A tryptophan, with its broad indole ring, sits in a loop near the N terminus of the target, an antibiotic biosynthesis monooxygenase from a Deltaproteobacteria bacterium. The binder is a nanobody. All structures and binding effects here are computed, not measured.

Target sequence: MPATYRAWPPWCQHRRQDGPRGRPGEASMIVIAGSVAARPERREEAIRVARTMAAATRAEAGCVTYRFSADLDDPNTLLIFEEWESEEALARHFQSPHMAAFRQALPGLLAGVPALKRYGVASATAM

Starting nanobody: QVQLVESGGGLVQAGGSLRLSCTASGYTVSKARMAWYRQAPGKERELVAAIRIDGSTNYADSVKGRFTISRDNTKNTVSLQMDSLKPEDTAVYYCNAAVEVFGDGGALDFWGQGTQVTVSS

In silico complex, binder last:
């Protein structure tokens, strides 16, 4: 069955705050990585939606990397990799018009639940 | 792929009981807010009962004391025990899973196909 997105009603359940937020005024880089399966019959549309989202997101201040890829073992599985300069940049991203459009467009195209993790980064050095 | 399949609907006389079952595949019911909704002809779909990730429950006022939602994590099922049924409980009953995603205070909803419950007088 296709999924639909809705805002979480206040009376239903409030999302738990995970761990302490970073100190005010201290920037720490955030990585988000994960995957989601697209419905095979809607894969082309899912890719178009993902490309539109990625293009808009890369233009945001504080977005270092925003990339969708296809899984080599299952091309209906899309991978996401994101790097953000700070918690503040990620918070602004969540409020953007293109994120709002993405929330409405993507869920009907998915075969399953997105599996995402958020990583706090201690250090990042080019190799 | 997430799928929810309802069973246990049917025809029952007023005052009787039914137990609905919803089996999930492609997702673990303990990681979602699970719920039963119902829709009578010409009416909007309404929440009947919900069980949250932490196990807490809530019910529509019209069914409190008569209906009980429960979750079996071993069988990956959610059930609705419906006692003291009334003709106004007649509806299609839908299993729902609400899964928080994006970290933004919203959720994805997954729905079953529904099972008919008819309560005759």
């Amino acid at each position: 069955m296709p999924a639909t997105y809705r805002a979480w009603p206040p009376w239903c359940q409030h999302r738990r705050q995970d761990g302490p937020r970073g100190r005010p005024g201290e920037a720490s880089m955030i990585v988000i990585a994960g995957s989601v399966a697209a419905r095979p019959e809607r894969r082309e549309e899912a890719i178009r939606v993902a490309r539109t989202m990625a293009a808009a997101t890369r233009a945001e201040a504080g977005c270092v990397t925003y990339r969708f890829s296809a899984d080599l073992d299952d091309p209906n599985t899309l991978l996401i990799f994101e790097e953000w300069e700070s918690e503040e940049a990620l918070a602004r991203h969540f409020q953007s018009p293109h994120m709002a459009a993405f929330r409405q467009a993507l869920p009907g195209l998915l075969a399953g639940v997105p599996a995402l993790k958020r990583y706090g980064v201690a250090s990042a050095t080019a190799m | 792929q997430v799928q929810l399949v309802e069973s246990g609907g049917g025809l029952v006389q007023a005052g009787g009981s039914l137990r609905l079952s919803c089996t999930a595949s492609g997702y673990t019911v303990s990681k979602a807010r699970m719920a039963w909704y119902r829709q009578a002809p010409g009416k909007e779909r309404e929440l009947v009962a919900a069980i949250r990730i932490d196990g807490s429950t809530n019910y529509a006022d019209s069914v409190k004391g008569r209906f009980t939602i429960s979750r079996d994590n071993t069988k990956n099922t959610v059930s609705l025990q419906m006692d003291s049924l009334k003709p106004e409980d007649t509806a299609v009953y839908y299993c729902n899973a609400a899964v928080e995603v994006f970290g933004d205070g919203g959720a994805l909803d997954f729905w079953g196909q529904g099972t008919q419950v008819t309560v005759s007088s």

Residues are numbered sequentially along each chain, not by an antibody scheme. Every edit is made in the parent sequence, meaning the best binder so far.

## Mutant 1

Problem: Do the CDR3 edits Gly103Ala, Gly106Glu and Phe110Trp weaken or strengthen predicted binding?

Solution: They weaken it, so the parent sequence stays. Neither design can be placed reliably on the target, and no contacts explain the result.

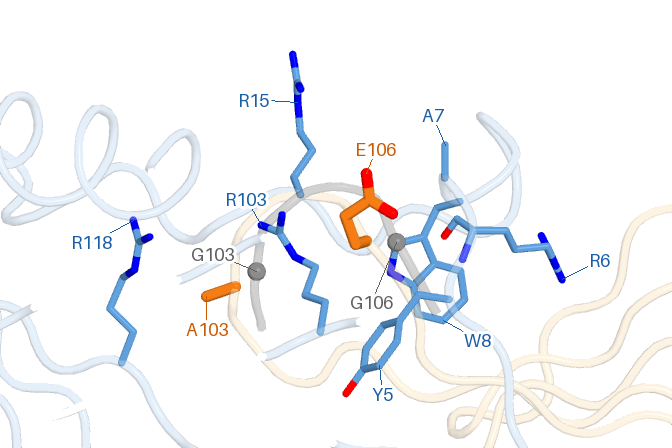
Gly106Glu and Gly103Ala, with old side chains gray and new ones orange, near target residues including Tyr5, Arg6 and Trp8 in blue. The close-ups each come from a single predicted structure, whose polar contacts are dashed; the description keeps to bonds found in a majority of the models.

## Mutant 2

Problem: If Ala98Phe, Gly105Gln and Gly106Asp were the only differences from the parent sequence, would predicted binding remain the same?

Solution: No, it would decrease, and the edits are dropped. Three small CDR3 residues grow larger, but without a dependable model of the complex the cause is unknown.

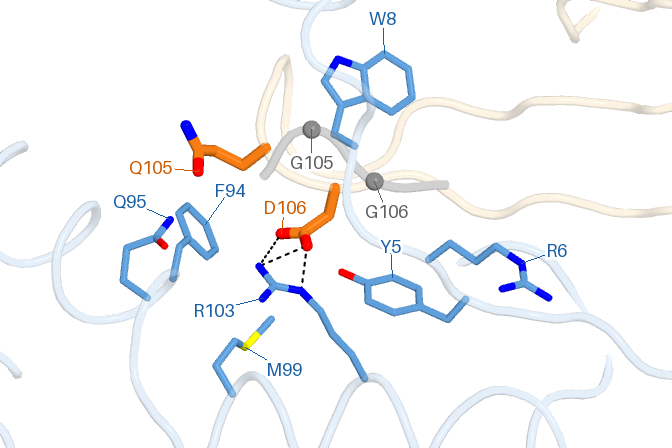
Gly106Asp and Gly105Gln near target Tyr5, Arg6, Trp8 and Arg103.

## Mutant 3

Problem: What happens to predicted affinity when Asp104Asn is introduced?

Solution: It falls, so Asp104 stays. The edit removes a negative charge from CDR3 while nearly preserving shape. This suggests that the charge helps, though neither design docks clearly enough to show a partner.

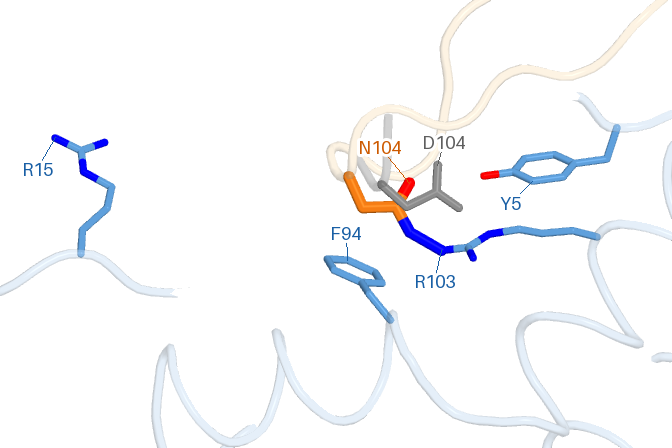
Asp104Asn near target Tyr5, Arg15, Phe94 and Arg103.

## Mutant 4

Problem: Should I prioritize Phe102Arg, Gly103Glu and Leu108Thr when choosing which binders to make?

Solution: No, deprioritize them; predicted binding falls. CDR3 gives up two hydrophobic side chains and gains two charged ones, but its placement remains too uncertain to explain the loss.

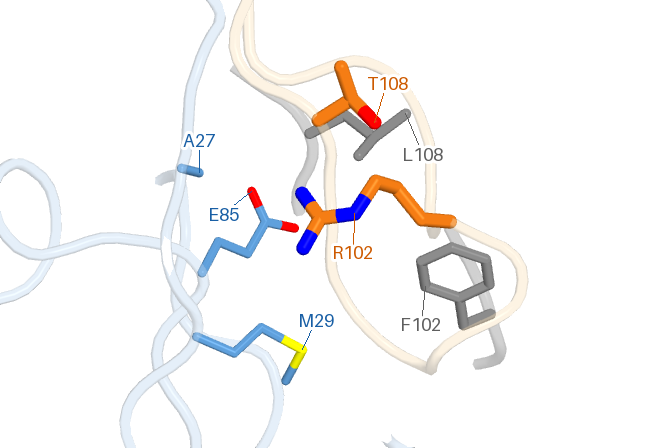
Leu108Thr and Phe102Arg near target Ala27, Met29 and Glu85, with the parent laid onto the mutant's pose.

## Mutant 5

Problem: Does Ile53Arg, in CDR2, weaken or strengthen predicted binding?

Solution: Neither; it is about steady, and Ile53 stays. There are no trustworthy contacts to inspect, but tolerance of so different a side chain suggests that the position contributes little here.

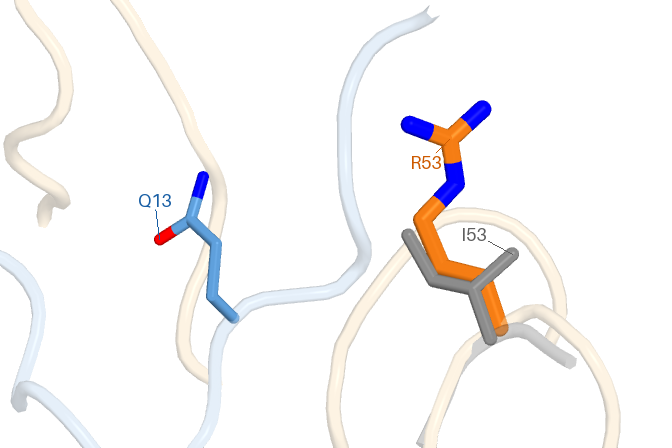
Ile53Arg beside target Gln13.

## Mutant 6

Problem: If Gly106Phe were the only edit, would predicted binding remain the same?

Solution: No, it would increase, and Phe106 joins the parent sequence. The binder now takes a well-defined position, with the new CDR3 ring against target Tyr5, Arg6, Ala7 and Arg103. A phenyl ring can cover aromatic surface and the hydrocarbon stems of arginines, which probably helps anchor the loop.

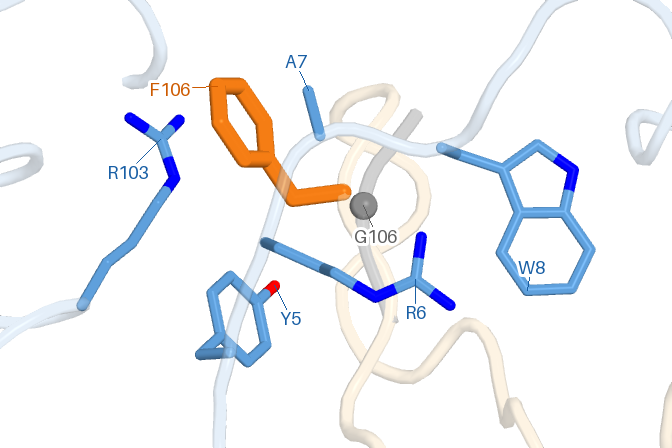
Gly106Phe among target Tyr5, Arg6, Ala7, Trp8 and Arg103.

## Mutant 7

Problem: What happens to predicted affinity when Phe102Asp is introduced into the binder?

Solution: It falls sharply, so the phenylalanine stays. This CDR3 ring nestles among the target's Tyr5, Met99, Phe102, Leu106 and Leu116. With aspartate the complex becomes uncertain, probably because a short, charged side chain fills that hydrophobic pocket poorly and is costly to bury.

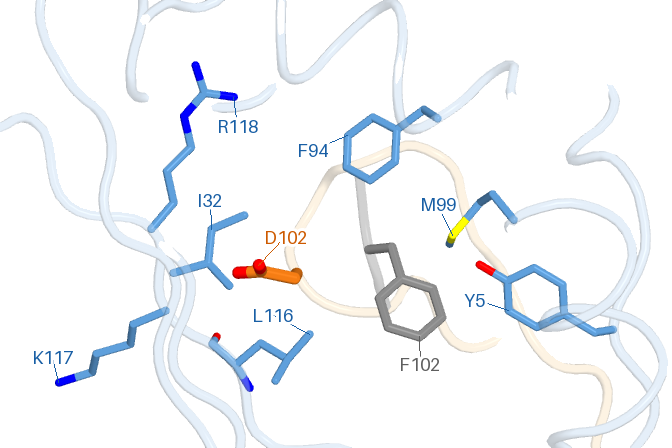
Phe102Asp laid onto the parent's pose, near target Tyr5, Phe94, Met99 and Leu116.

## Mutant 8

Problem: Should I prioritize a binder carrying Ile53Lys, Gly103Tyr and Phe106Gly?

Solution: No; predicted binding falls. In the parent, Ile53 touches target His14, and Gly103 only grazes target Arg16 and Phe94. The mutant has no reliable placement. Losing the Phe106 ring is a plausible cause, although the three effects cannot be separated.

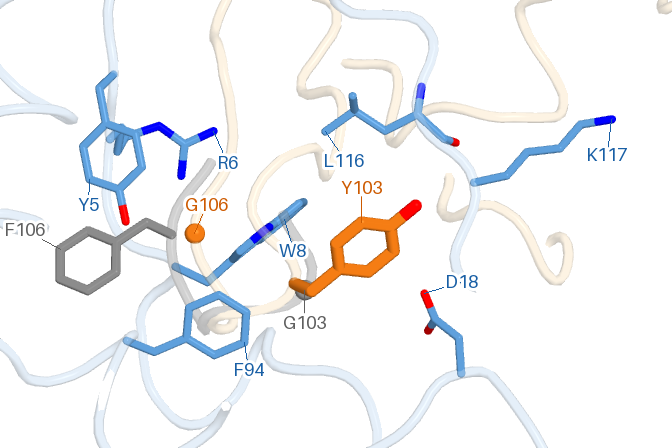
Phe106Gly and Gly103Tyr near target Tyr5, Arg6, Trp8 and Phe94.

## Mutant 9

Problem: Does Asp109Glu, in CDR3, weaken or strengthen predicted binding?

Solution: It strengthens it, and Glu109 is carried forward. Both acids form a salt bridge with target Arg6 and a backbone hydrogen bond with target Thr4. Packing against Arg6 is lost in this model, while binder Val101 gains contact with target Tyr5. The extra methylene may let the loop settle without breaking the charge pair.

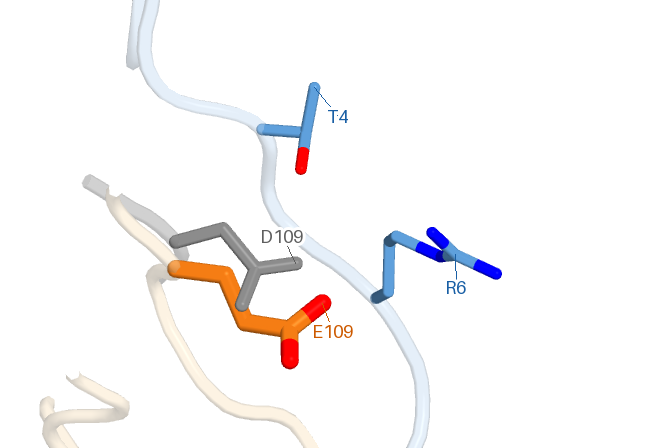
Asp109Glu beside target Thr4 and Arg6.

## Mutant 10

Problem: With Phe102Pro, Leu108Ile and Phe110Leu as the only differences, would predicted binding remain the same?

Solution: No, it would decrease greatly, and none is kept. In the parent's CDR3, Phe102 fills its pocket, Leu108 meets target Ala3, Tyr5 and Pro107, and Phe110 meets target Ala3 and Val113. Reshaping all three hydrophobic contacts probably explains why the mutant no longer docks clearly.

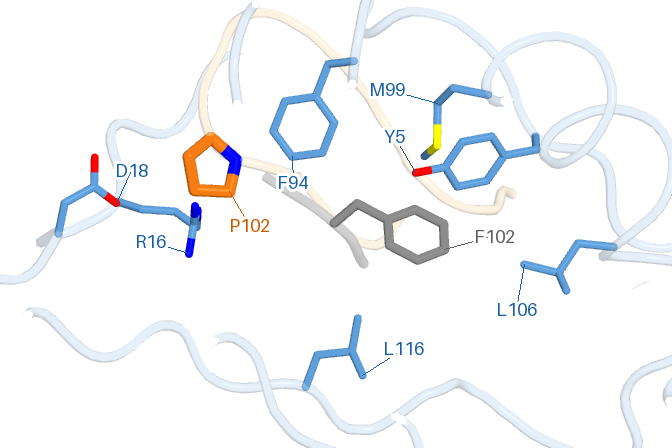
Phe102Pro laid onto the parent's pose, near target Tyr5, Phe94, Met99, Leu106 and Leu116.

## Mutant 11

Problem: What happens to predicted affinity when Thr28Ser, Ile53Arg and Phe106Gly are introduced?

Solution: It falls, so the parent sequence stands. Position 28 in CDR1 makes no lasting contact either way, and Arg53 touches target His14 as isoleucine does. Gly106, however, merely brushes the surface that the ring covers, making it the likeliest cause. Elsewhere, binder Glu100 and Val101 lose their packing against target Trp8 and Tyr5 respectively, and binder Phe102 trades target Phe94 for Arg103.

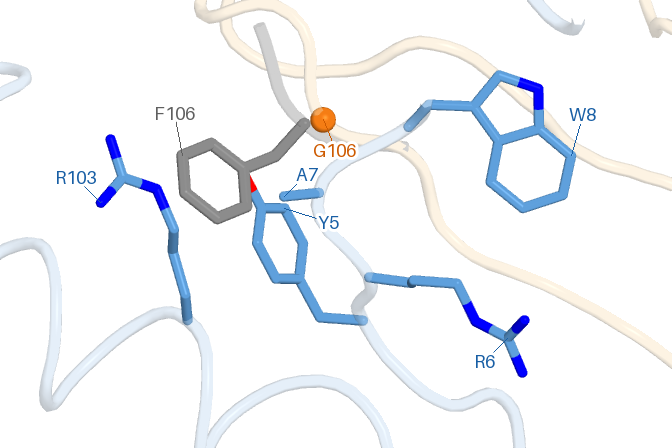
Phe106Gly among target Tyr5, Arg6, Ala7, Trp8 and Arg103.

## Mutant 12

Problem: Should I prioritize the combination of Arg33Tyr, Ile53Arg and Phe106Gly?

Solution: No, set it aside; predicted binding falls steeply. The parent's Arg33, in CDR1, lies against target Trp11 and Cys12, whereas the mutant cannot be placed with confidence. Two edits are shared with mutant 11, so the larger loss hints that tyrosine fits position 33 poorly.

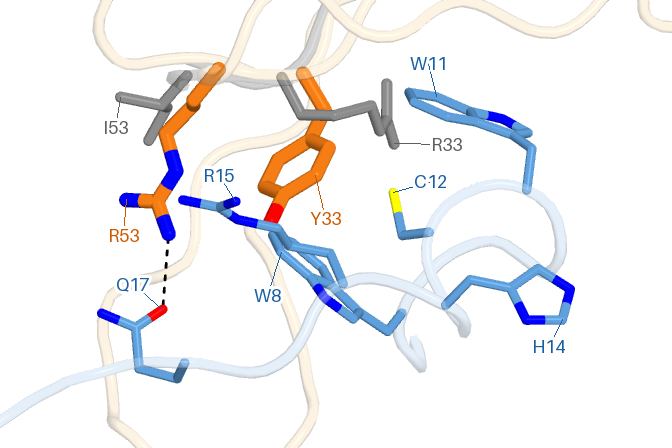
Arg33Tyr and Ile53Arg near target Trp8, Trp11, Cys12 and His14.

## Mutant 13

Problem: Do Arg33Thr, Val101Thr and Phe110Tyr weaken or strengthen predicted binding?

Solution: They strengthen it greatly, and all three enter the parent sequence. Thr101, similar in shape to valine, keeps its contacts with target Tyr5 and Pro114 and adds a hydrogen bond to Tyr5. Thr33 retains target Cys12 but loses Trp11, while Tyr110 still covers target Ala3 and Val113. Binder Glu100 also gains a hydrogen bond to target Trp8, and binder Phe102 leaves target Phe94. The new hydrogen bonds may explain the gain, but no edit can take the credit alone.

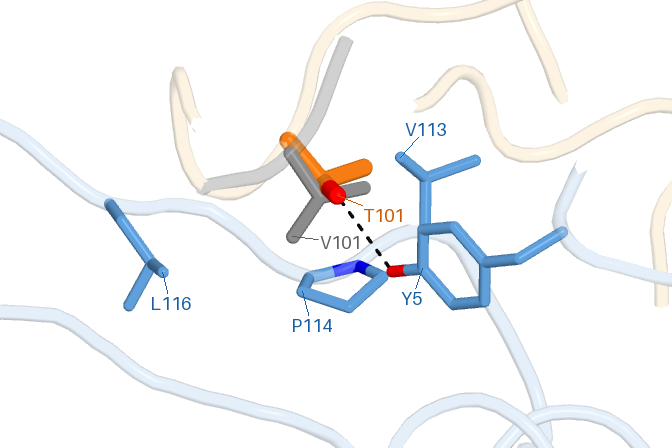
Val101Thr among target Tyr5, Val113, Pro114 and Leu116.

## Mutant 14

Problem: If only Tyr27Arg, Gly103Asn and Leu108Arg were added, would predicted binding remain the same?

Solution: No, it would drop sharply, and the edits are discarded. In the parent, Tyr27 rests on target Val113 and Leu108 on target Tyr5 and Pro107, while Gly103 hardly reaches the target. The mutant loses its defined placement, plausibly because charged arginines suit those largely nonpolar patches badly.

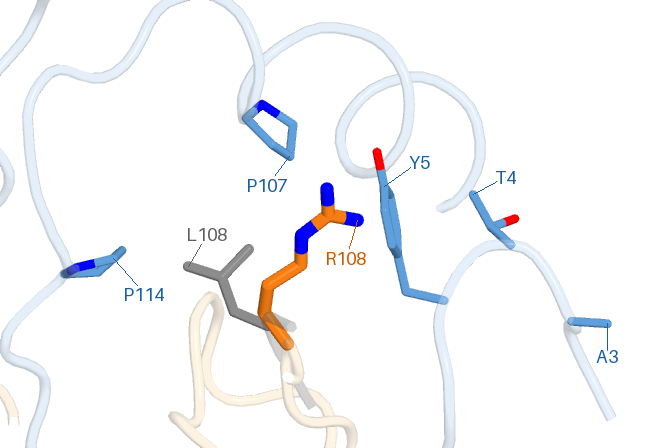
Leu108Arg near target Ala3, Tyr5, Pro107 and Pro114.

## Mutant 15

Problem: What happens to predicted affinity when Glu100Tyr is introduced into CDR3?

Solution: It falls, so Glu100 stays. Tyrosine still lies against target Trp8, but the hydrogen bond disappears. A carboxylate is a good acceptor for an indole NH, and aromatic packing apparently does not compensate.

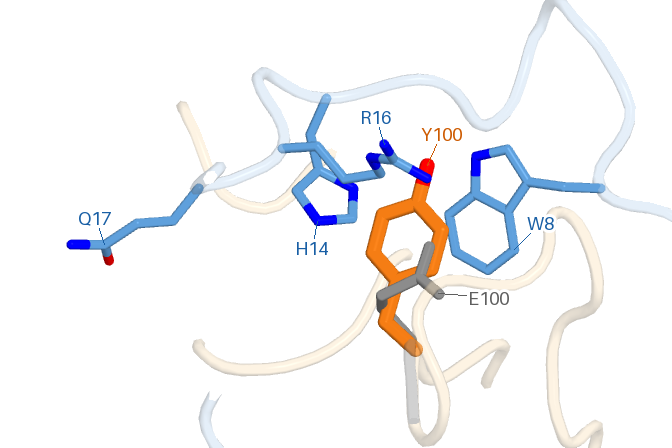
Glu100Tyr near target Trp8, His14, Arg16 and Gln17.

## Mutant 16

Problem: Should I prioritize Leu108Thr on its own?

Solution: No, keep leucine; predicted binding falls a long way. Leu108 contacts the rings of target Tyr5 and Pro107, and with threonine no dependable complex emerges. The shorter, more polar side chain probably cannot span that patch.

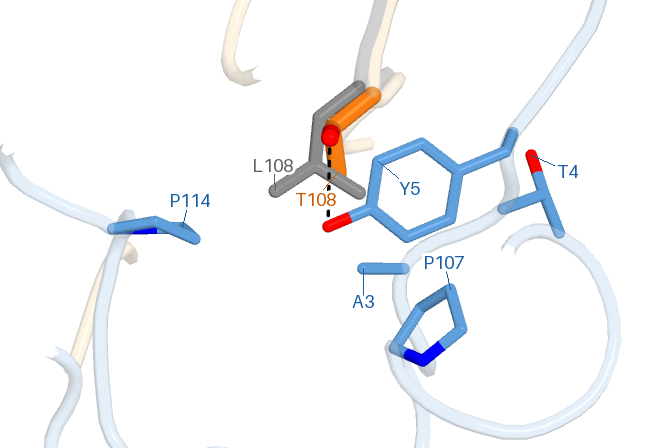
Leu108Thr near target Ala3, Tyr5, Pro107 and Pro114.

## Mutant 17

Problem: Does Tyr27Pro, in CDR1, weaken or strengthen predicted binding?

Solution: It weakens it greatly, so Tyr27 stays. Tyrosine leans on target Val113, whereas proline makes no consistent contact. One lost contact may not explain so large a drop; proline could also distort the loop's backbone.

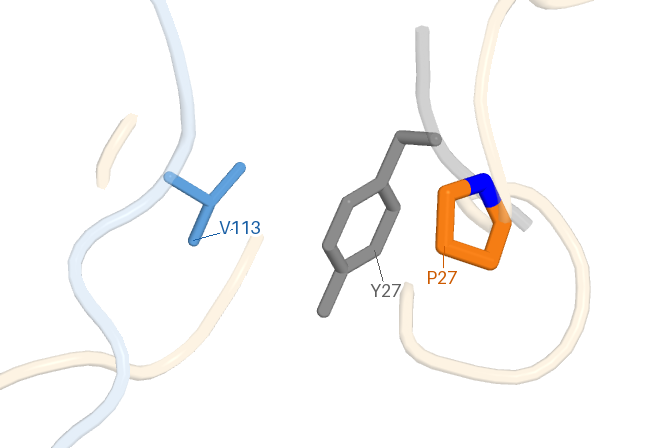
Tyr27Pro beside target Val113.

## What the target wants

The best design is mutant 13, which carries Arg33Thr, Val101Thr, Gly106Phe, Asp109Glu and Phe110Tyr and is predicted to bind far better than the start.

Final sequence: QVQLVESGGGLVQAGGSLRLSCTASGYTVSKATMAWYRQAPGKERELVAAIRIDGSTNYADSVKGRFTISRDNTKNTVSLQMDSLKPEDTAVYYCNAAVETFGDGFALEYWGQGTQVTVSS

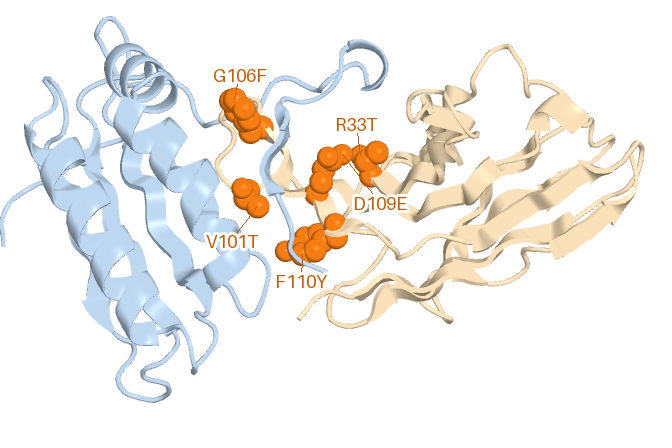
The final complex, with the target pale blue, the binder pale orange and side chains that differ from the start as orange spheres.

The predictions favor a CDR3 that runs along the target's N-terminal strand, with binder Gly105, Ala107 and Glu109 making backbone hydrogen bonds to target Trp8, Arg6 and Thr4 respectively. Large hydrophobic side chains appear to hold it there: binder Phe102 in the pocket beside target Tyr5, Phe106 over target Arg6 and Ala7, and Leu108 against target Tyr5 and Pro107. Binder Tyr27 and Tyr110 add aromatic cover for target Val113.

Around this core, the models favor matched polar groups. Binder Glu109 and Asp104 pair with target Arg6 and Arg103, while Glu100 and Thr101 form hydrogen bonds to target Trp8 and Tyr5. Thr33, Thr101 and Tyr110 are supported only as a set. The predictions argue against charge at binder position 102, a small polar residue at 108, glycine at 106, proline at 27 and giving up the acids at 100 or 104.